Mutations in a minibinder against Spizellomyces 2',3'-cyclic-nucleotide 3'-phosphodiesterase

The site on Spizellomyces 2',3'-cyclic-nucleotide 3'-phosphodiesterase posed a problem of mixed chemistry: a binder had to cover aromatic and aliphatic side chains on loops while accommodating acidic groups and small polar residues nearby. The starting design was a 63-residue helical minibinder. Nothing was assayed, and all structures and effects on binding were computed.

Target sequence: MVDVVYSLWLCPSEPTVQSYLKKVIDTFSDRLDTPKWNPHITLLGGINTSKEDVIALTRKVADAGANFNVTLSDIATKDLYYQCVMAVPHPSDPLIELNTTARKVFEKEDQPLFWPHLSLIYGDLDKELKREIAEEVKKEFNVVGQIVDVKSIQIWSTTGSPEKWEFIAETPLK

Starting binder sequence: SRVERLREDAYEMLDEWFESSGRYSASDEEEYERIEEMIENADEEELKEALWQFDEGALPNLR

Structure prediction before any mutation:
């Protein structure tokens, strides 16, 4: 029996921004020999419904929202494999409200406080290297100040390791 | 070791999840203990998967 876990991702809608952030992720993934993924902010994760249900419920979430922008305002580091080096969006009401709607629709209101982030690097890196990389991203890459235009919610199968993650569907906001 | 560090991180995230949720019912305690046992017995890849699920705000469900 295979249990599928779904996640709702907010991805850059403008192809140039999507491609650039993907290039940043790939650059560090290649340098560090770590997994690759597509740039995203996780709206809601840990969804254990059927594929048909996640699609239908996501439409309900999207119907309650509208297109919005977020600005990546800082680079953060943490000592967690999947929270290693991250771009952090400036807080915005539309982003927080969409998460609130998603938690209600999917009955996940007991999840911890939403902390939105766009991961640039996954891995187990020592603290000095992480600090140096975070400074490199701030100074040498066009990440801080980047505007992520969100026009849809993407559904991904996020079961297992990143190389197994699979796009399922895309649901427009509005 | 790396595995031991990942396991410590997973225990920390489990505690933070339940502290943030404010849940302390008997079924919540049973769920906490189940996940704690899962973390105790997890190998490196299972710990990485658990940490990813915590990153997304979820309780791990490893099978």
């Amino acid at each position: 029996m295979v249990d599928v876990v779904y996640s709702l991702w907010l991805c850059p809608s403008e192809p140039t921004v999507q491609s650039y952030l993907k290039k940043v992720i790939d650059t560090f993934s290649d340098r560090l020999d770590t997994p690759k993924w597509n740039p995203h902010i996780t709206l809601l994760g840990g969804i254990n419904t059927s594929k048909e249900d996640v699609i239908a419920l996501t439409r309900k979430v999207a119907d309650a929202g509208a297109n919005f922008n977020v600005t990546l305002s800082d680079i953060a580091t943490k000592d967690l494999y999947y929270q290693c080096v991250m771009a952090v969006p400036h807080p915005s009401d539309p982003l927080i409200e969409l998460n609130t709607t998603a938690r209600k629709v999917f009955e996940k209101e007991d999840q911890p406080l939403f902390w939105p982030h766009l991961s640039l690097i996954y891995g187990d890196l020592d603290k000095e290297l992480k600090r140096e990389i975070a400074e490199e991203v701030k100074k040498e890459f066009n990440v801080v100040g980047q505007i992520v235009d969100v026009k849809s919610i993407q559904i991904w199968s996020t079961t297992g390791s990143p190389e197994k993650w699979e796009f399922i569907a895309e649901t427009p906001l509005k | 070791s790396r595995v031991e560090r990942l396991r410590e991180d997973a225990y920390e995230m489990l505690d933070e999840w339940f502290e943030s949720s404010g849940r302390y019912s008997a079924s919540d305690e049973e769920e906490y203990e189940r996940i704690e046992e899962m973390i105790e017995n997890a190998d490196e890849e299972e710990l990485k998967e658990a940490l990813w699920q915590f990153d997304e705000g979820a309780l791990p469900n490893l099978r």

The binder's first helix lay against target Leu80, Tyr81, Asp110 and Pro112. Its third helix met target Tyr81, Tyr82 and Trp165 and reached the strand residues Ser7 and Thr42. Each trial mutated the best design so far and was compared with it.

When M13L and D55Y were introduced in trial 1, the predicted complex was weaker. Binder Met13, in the first helix, had rested on target Leu80, while Asp55, in the third, had hydrogen-bonded to target Gln83 and His117. The variant could not be placed reliably. Losing the carboxylate was a plausible cause, although the two mutations were not separated.

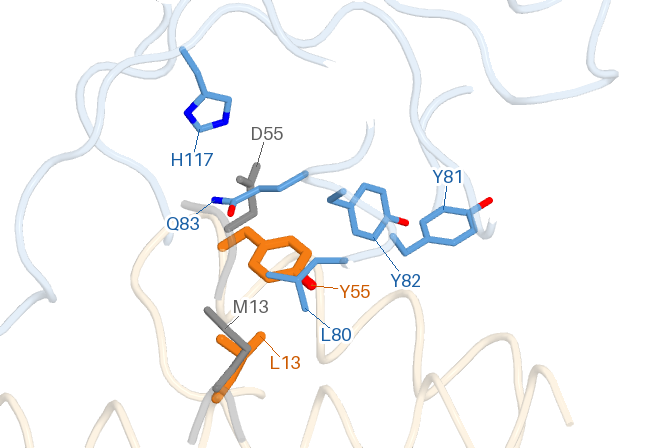
D55Y and M13L near target Leu80, Tyr82, Gln83 and His117, with old side chains in gray, new ones in orange and target residues in blue. These views use one predicted model apiece and draw its polar contacts as dashes; the description keeps to bonds found in a majority of the models.

In trial 2, the R23M/A58T variant was predicted to bind the target worse. Both positions lay in binder loops: Arg23 had formed a salt bridge with target Asp110, and Ala58 had grazed target Gly45, Gly46 and Gln111. No dependable binding mode emerged. Methionine removed the charge, and branched threonine may have crowded the glycines.

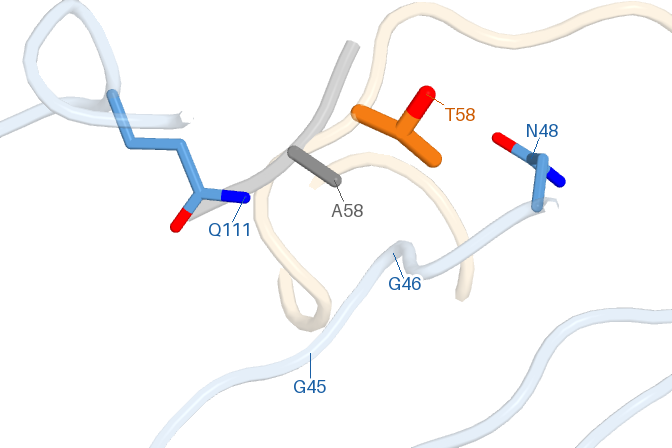
A58T beside target Gly45, Gly46 and Gln111.

Checked in silico in trial 3, D9F, S21F and E56L looked like a downgrade. Binder Asp9 had touched target Leu80, Ser21 had brushed target Asp110, and third-helix Glu56 had hydrogen-bonded to target Ser7 and Thr42. The variant's placement was uncertain, but all three replacements were nonpolar, and leucine could not satisfy those hydroxyls.

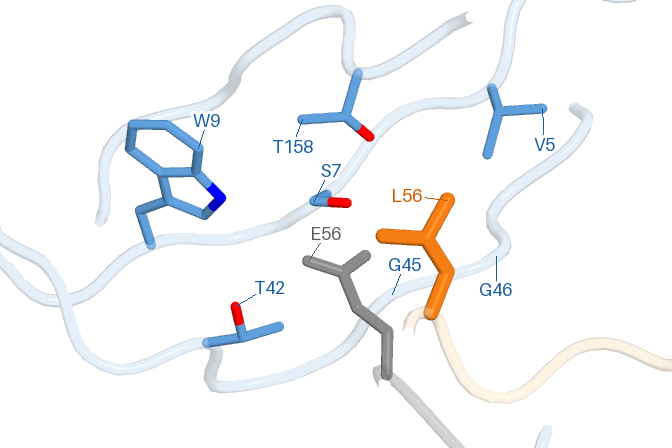
E56L near target Ser7, Trp9 and Thr42.

Trial 4 assessed S20P, L51Y and E56Y, and predicted binding was weaker. Binder Ser20 had contacted target Pro112, and Leu51 target Tyr82. With no trustworthy complex, the cause remained open: proline could have disturbed the first helix, or the tyrosines could have fitted poorly along the third.

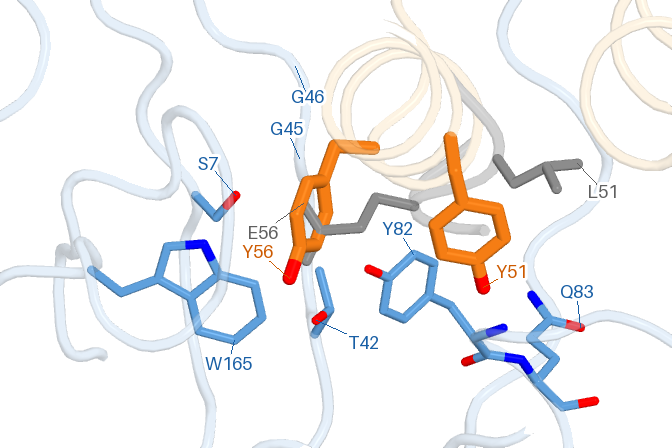
E56Y and L51Y near target Ser7, Thr42 and Tyr82.

In trial 5, W52Q with E56K was a step backward in predicted binding. Binder Trp52 had nestled against target Tyr82, Thr158 and Trp165. Glutamine gave up that aromatic surface while lysine reversed the charge facing target Ser7 and Thr42, and the binder no longer had a well-defined position.

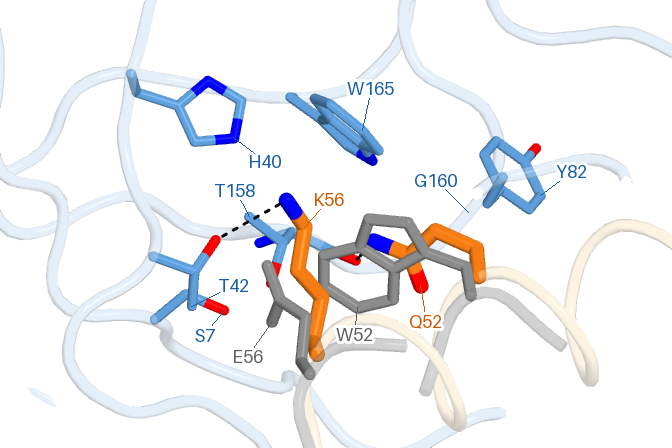
E56K and W52Q near target Thr42, Tyr82 and Trp165.

When D55Q, A58E and N61I were introduced in trial 6, the modelled complex was weaker. Binder Asn61, in the terminal loop, had lacked a stable partner, and the variant's contacts could not be established. Neutral glutamine may have served target Gln83 and His117 less well than aspartate, or glutamate may have been awkward beside the target glycines.

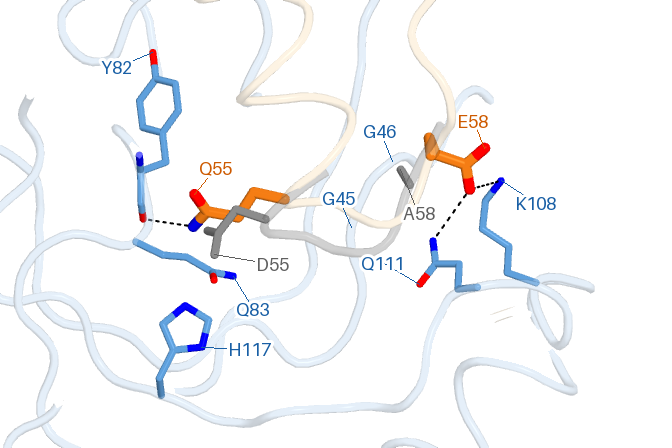
D55Q and A58E near target Gly45, Gly46, Gln83 and His117.

In trial 7, the S20Q/K48M variant was predicted to bind the target better. Binder Gln20 still touched target Pro112, and Met48, in the third helix, still lay on target Tyr81. Glu56 gained a hydrogen bond to target Trp9. Uncharged methionine may have suited the tyrosine ring, and glutamine may have covered more of the proline, but neither was tested alone. Both were carried forward.

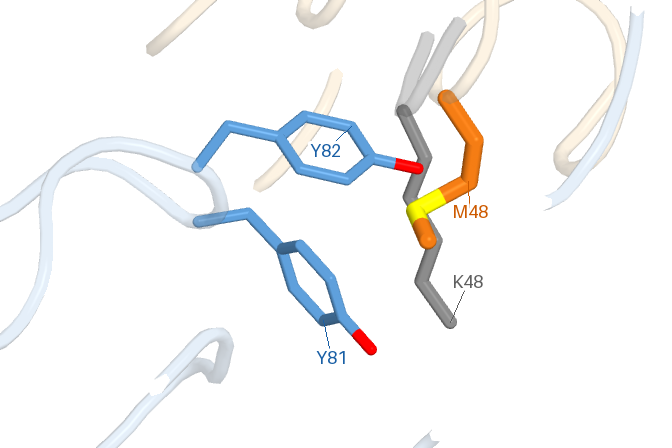
K48M beside target Tyr81 and Tyr82.

Checked in silico in trial 8, E56D, A58E and R63K looked like a large downgrade. Binder Arg63 had no persistent contact at this stage, whereas Glu56 bonded to target Ser7, Trp9 and Thr42. No reliable complex was obtained. Aspartate may have been too short to reach those partners, and position 58 again carried extra bulk and charge.

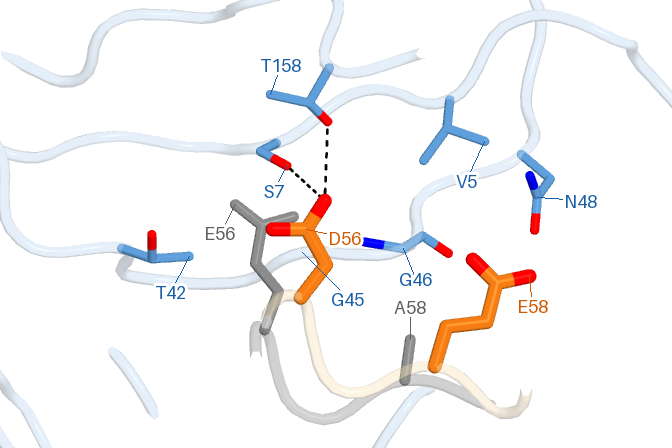
E56D and A58E near target Ser7, Thr42, Gly45 and Gly46.

Trial 9 assessed W17L with M48Y, and predicted binding was weaker. Binder Tyr48 kept the contact with target Tyr81. In the first helix, Trp17 had covered target Asp110 and Pro112, but leucine reached only the proline. Binder Gln20 lost Pro112, and Arg23 traded its salt bridge with Asp110 for a hydrogen bond to that residue's backbone, suggesting that this edge had loosened.

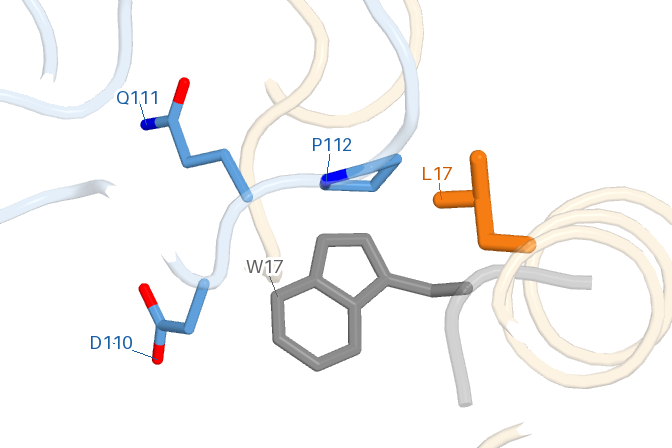
W17L near target Asp110, Gln111 and Pro112.

In trial 10, R2H, E56R and R63Y were neither a gain nor a loss in predicted binding. Binder His2 hydrogen-bonded to target Asp124, while Arg5 lost its salt bridge there and Met48 left target Tyr81. Arg56 gave up glutamate's hydrogen bonds but reached target Trp165 and bonded to the Thr158 backbone. Tyr63 found no lasting partner. Gains and losses apparently offset each other, and the mutations were not kept.

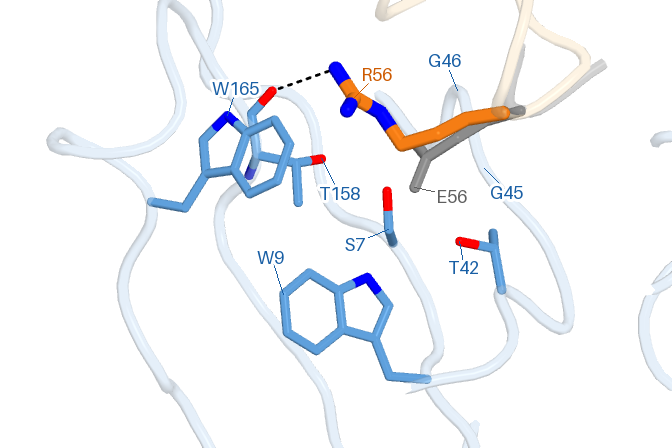
E56R near target Thr42, Thr158 and Trp165.

When E56Q was introduced alone in trial 11, the predicted complex was weaker. The amide kept the hydrogen bond to target Ser7 but lost those to Trp9 and Thr42. Binder Trp52 gained a bond to the target Thr158 backbone and slipped off target Trp9. In this setting, glutamine seemed unable to reproduce glutamate's network.

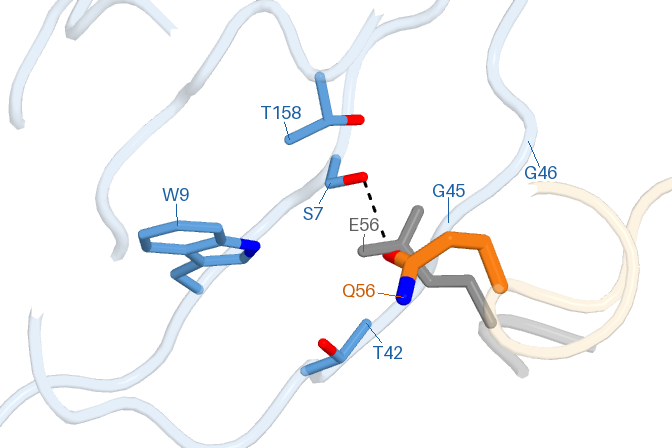
E56Q near target Ser7, Trp9 and Thr42.

In trial 12, the M13Q/W52F/E56Q variant was predicted to bind the target far better. Binder Gln13 stayed on target Leu80. Phe52 retained packing against target Tyr82, Thr158 and Trp165, without tryptophan's contact with Trp9 or its hydrogen bond to Thr158. Gln56 now bonded to target Ser7, Trp9 and Thr42, and its backbone bonded to that of Gly45. Binder Glu49 reached target Gly160, while Leu51 drew away from Tyr82.

Because E56Q alone had lowered predicted binding, its effect evidently depended on the accompanying mutations. The smaller ring at position 52 may have let the helix settle, although a contribution from M13Q could not be excluded. All three were carried forward.

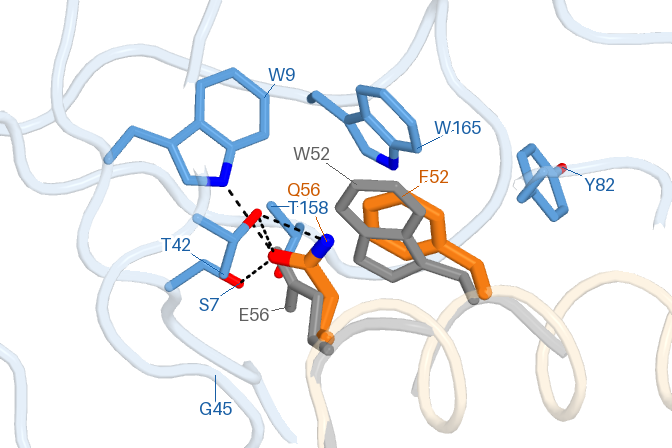
E56Q and W52F near target Ser7, Trp9, Thr42, Tyr82 and Trp165.

Checked in silico in trial 13, W17Y looked like an upgrade. Binder Trp17 had touched target Asp110, Gln111 and Pro112, whereas tyrosine packed only on Pro112. The contacts did not explain the gain, though a smaller ring might have sat more comfortably on the proline. The mutation was retained.

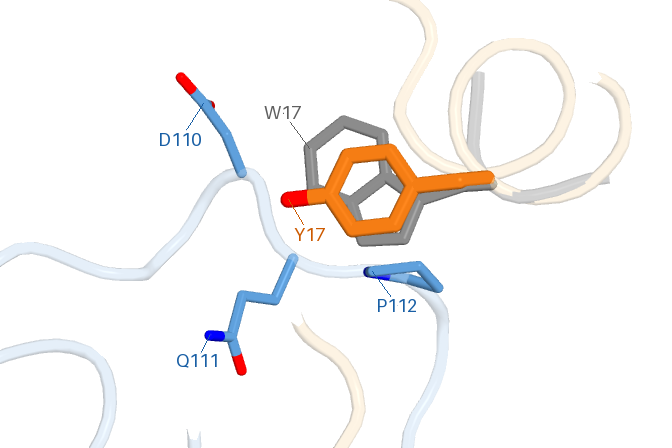
W17Y near target Asp110, Gln111 and Pro112.

Trial 14 assessed R5A with A58Y, and predicted binding was much weaker. Alanine removed the first helix's salt bridge to target Asp124, and tyrosine put a large ring where binder Ala58 had skimmed target Gly45 and Gly46. Either could have accounted for the absence of a credible complex.

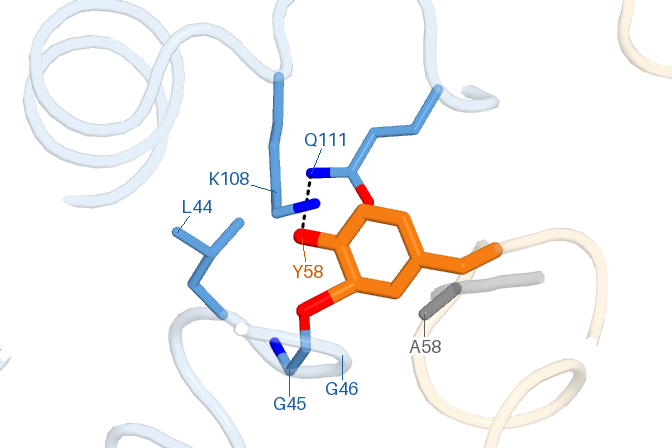
A58Y beside target Gly45, Gly46 and Gln111.

In trial 15, E49Q, F52M and A58R were a large step backward in predicted binding. Binder Glu49 had touched target Gly160, and Phe52 had lain against target Tyr82 and Trp165. The new arrangement was unresolved. Flexible methionine may have replaced the ring poorly, or arginine may have been too large beside the target glycines.

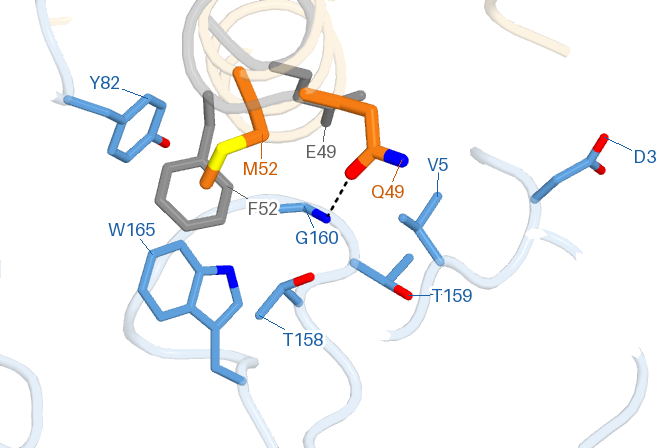
F52M and E49Q near target Tyr82, Gly160 and Trp165.

When Y17M and L51V were introduced in trial 16, the modelled complex was much weaker, with no reliable placement. Binder Tyr17 had covered target Pro112, while Leu51 had only brushed target Tyr82. Losing the ring on the proline was one possible cause; another was that valine, a poor helix former, unsettled the third helix.

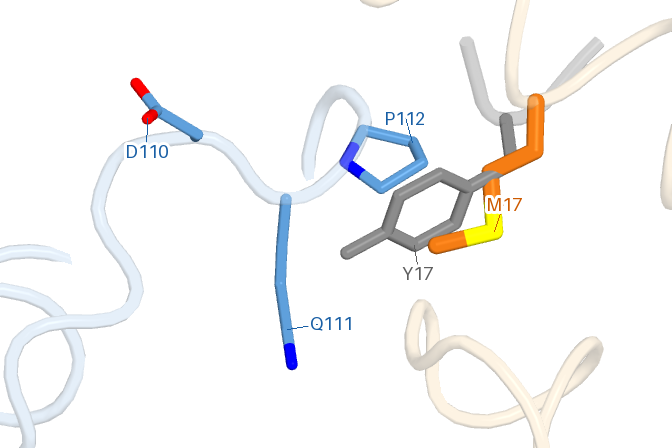
Y17M near target Asp110, Gln111 and Pro112.

The best design overall came from trial 13 and carried M13Q, W17Y, S20Q, K48M, W52F and E56Q. It had a confidently modelled interface and was predicted to bind far better than the starting design.

Final binder sequence: SRVERLREDAYEQLDEYFEQSGRYSASDEEEYERIEEMIENADEEELMEALFQFDQGALPNLR

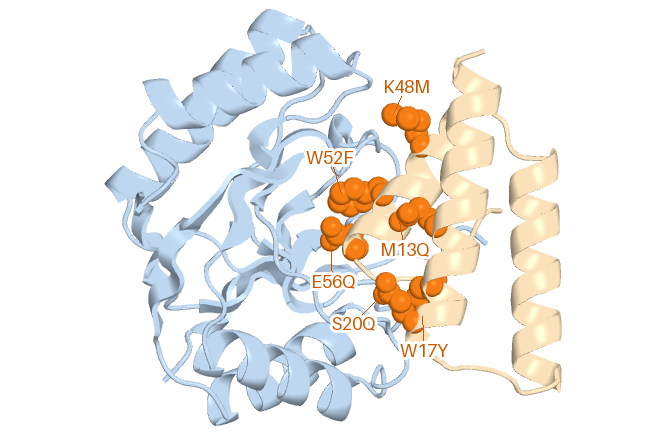
The whole final complex, with the target in pale blue, the binder in pale orange and side chains that differ from the start as orange spheres.

The predictions favored an interface centered on the binder's third helix. It presented a ring at position 52 to target Tyr82 and Trp165, aspartate at 55 to target Gln83 and His117, and methionine at 48 to target Tyr81. Position 56 suited a polar side chain long enough to reach target Ser7, Trp9 and Thr42: glutamate alongside binder Trp52, or glutamine alongside Phe52 and Gln13. Arginine there was tolerated in one combination, with different contacts.

On the first helix, the favored design placed tyrosine at 17 and glutamine at 20 on target Pro112, glutamine at 13 on target Leu80, and arginine at 5 against target Asp124. The predictions argued against removing the rings at 17 and 52, replacing Asp55 or Leu51, putting a short or nonpolar residue at 56, and enlarging Ala58. Each of those changes was made only in combination with others, so these cautions remained inferences.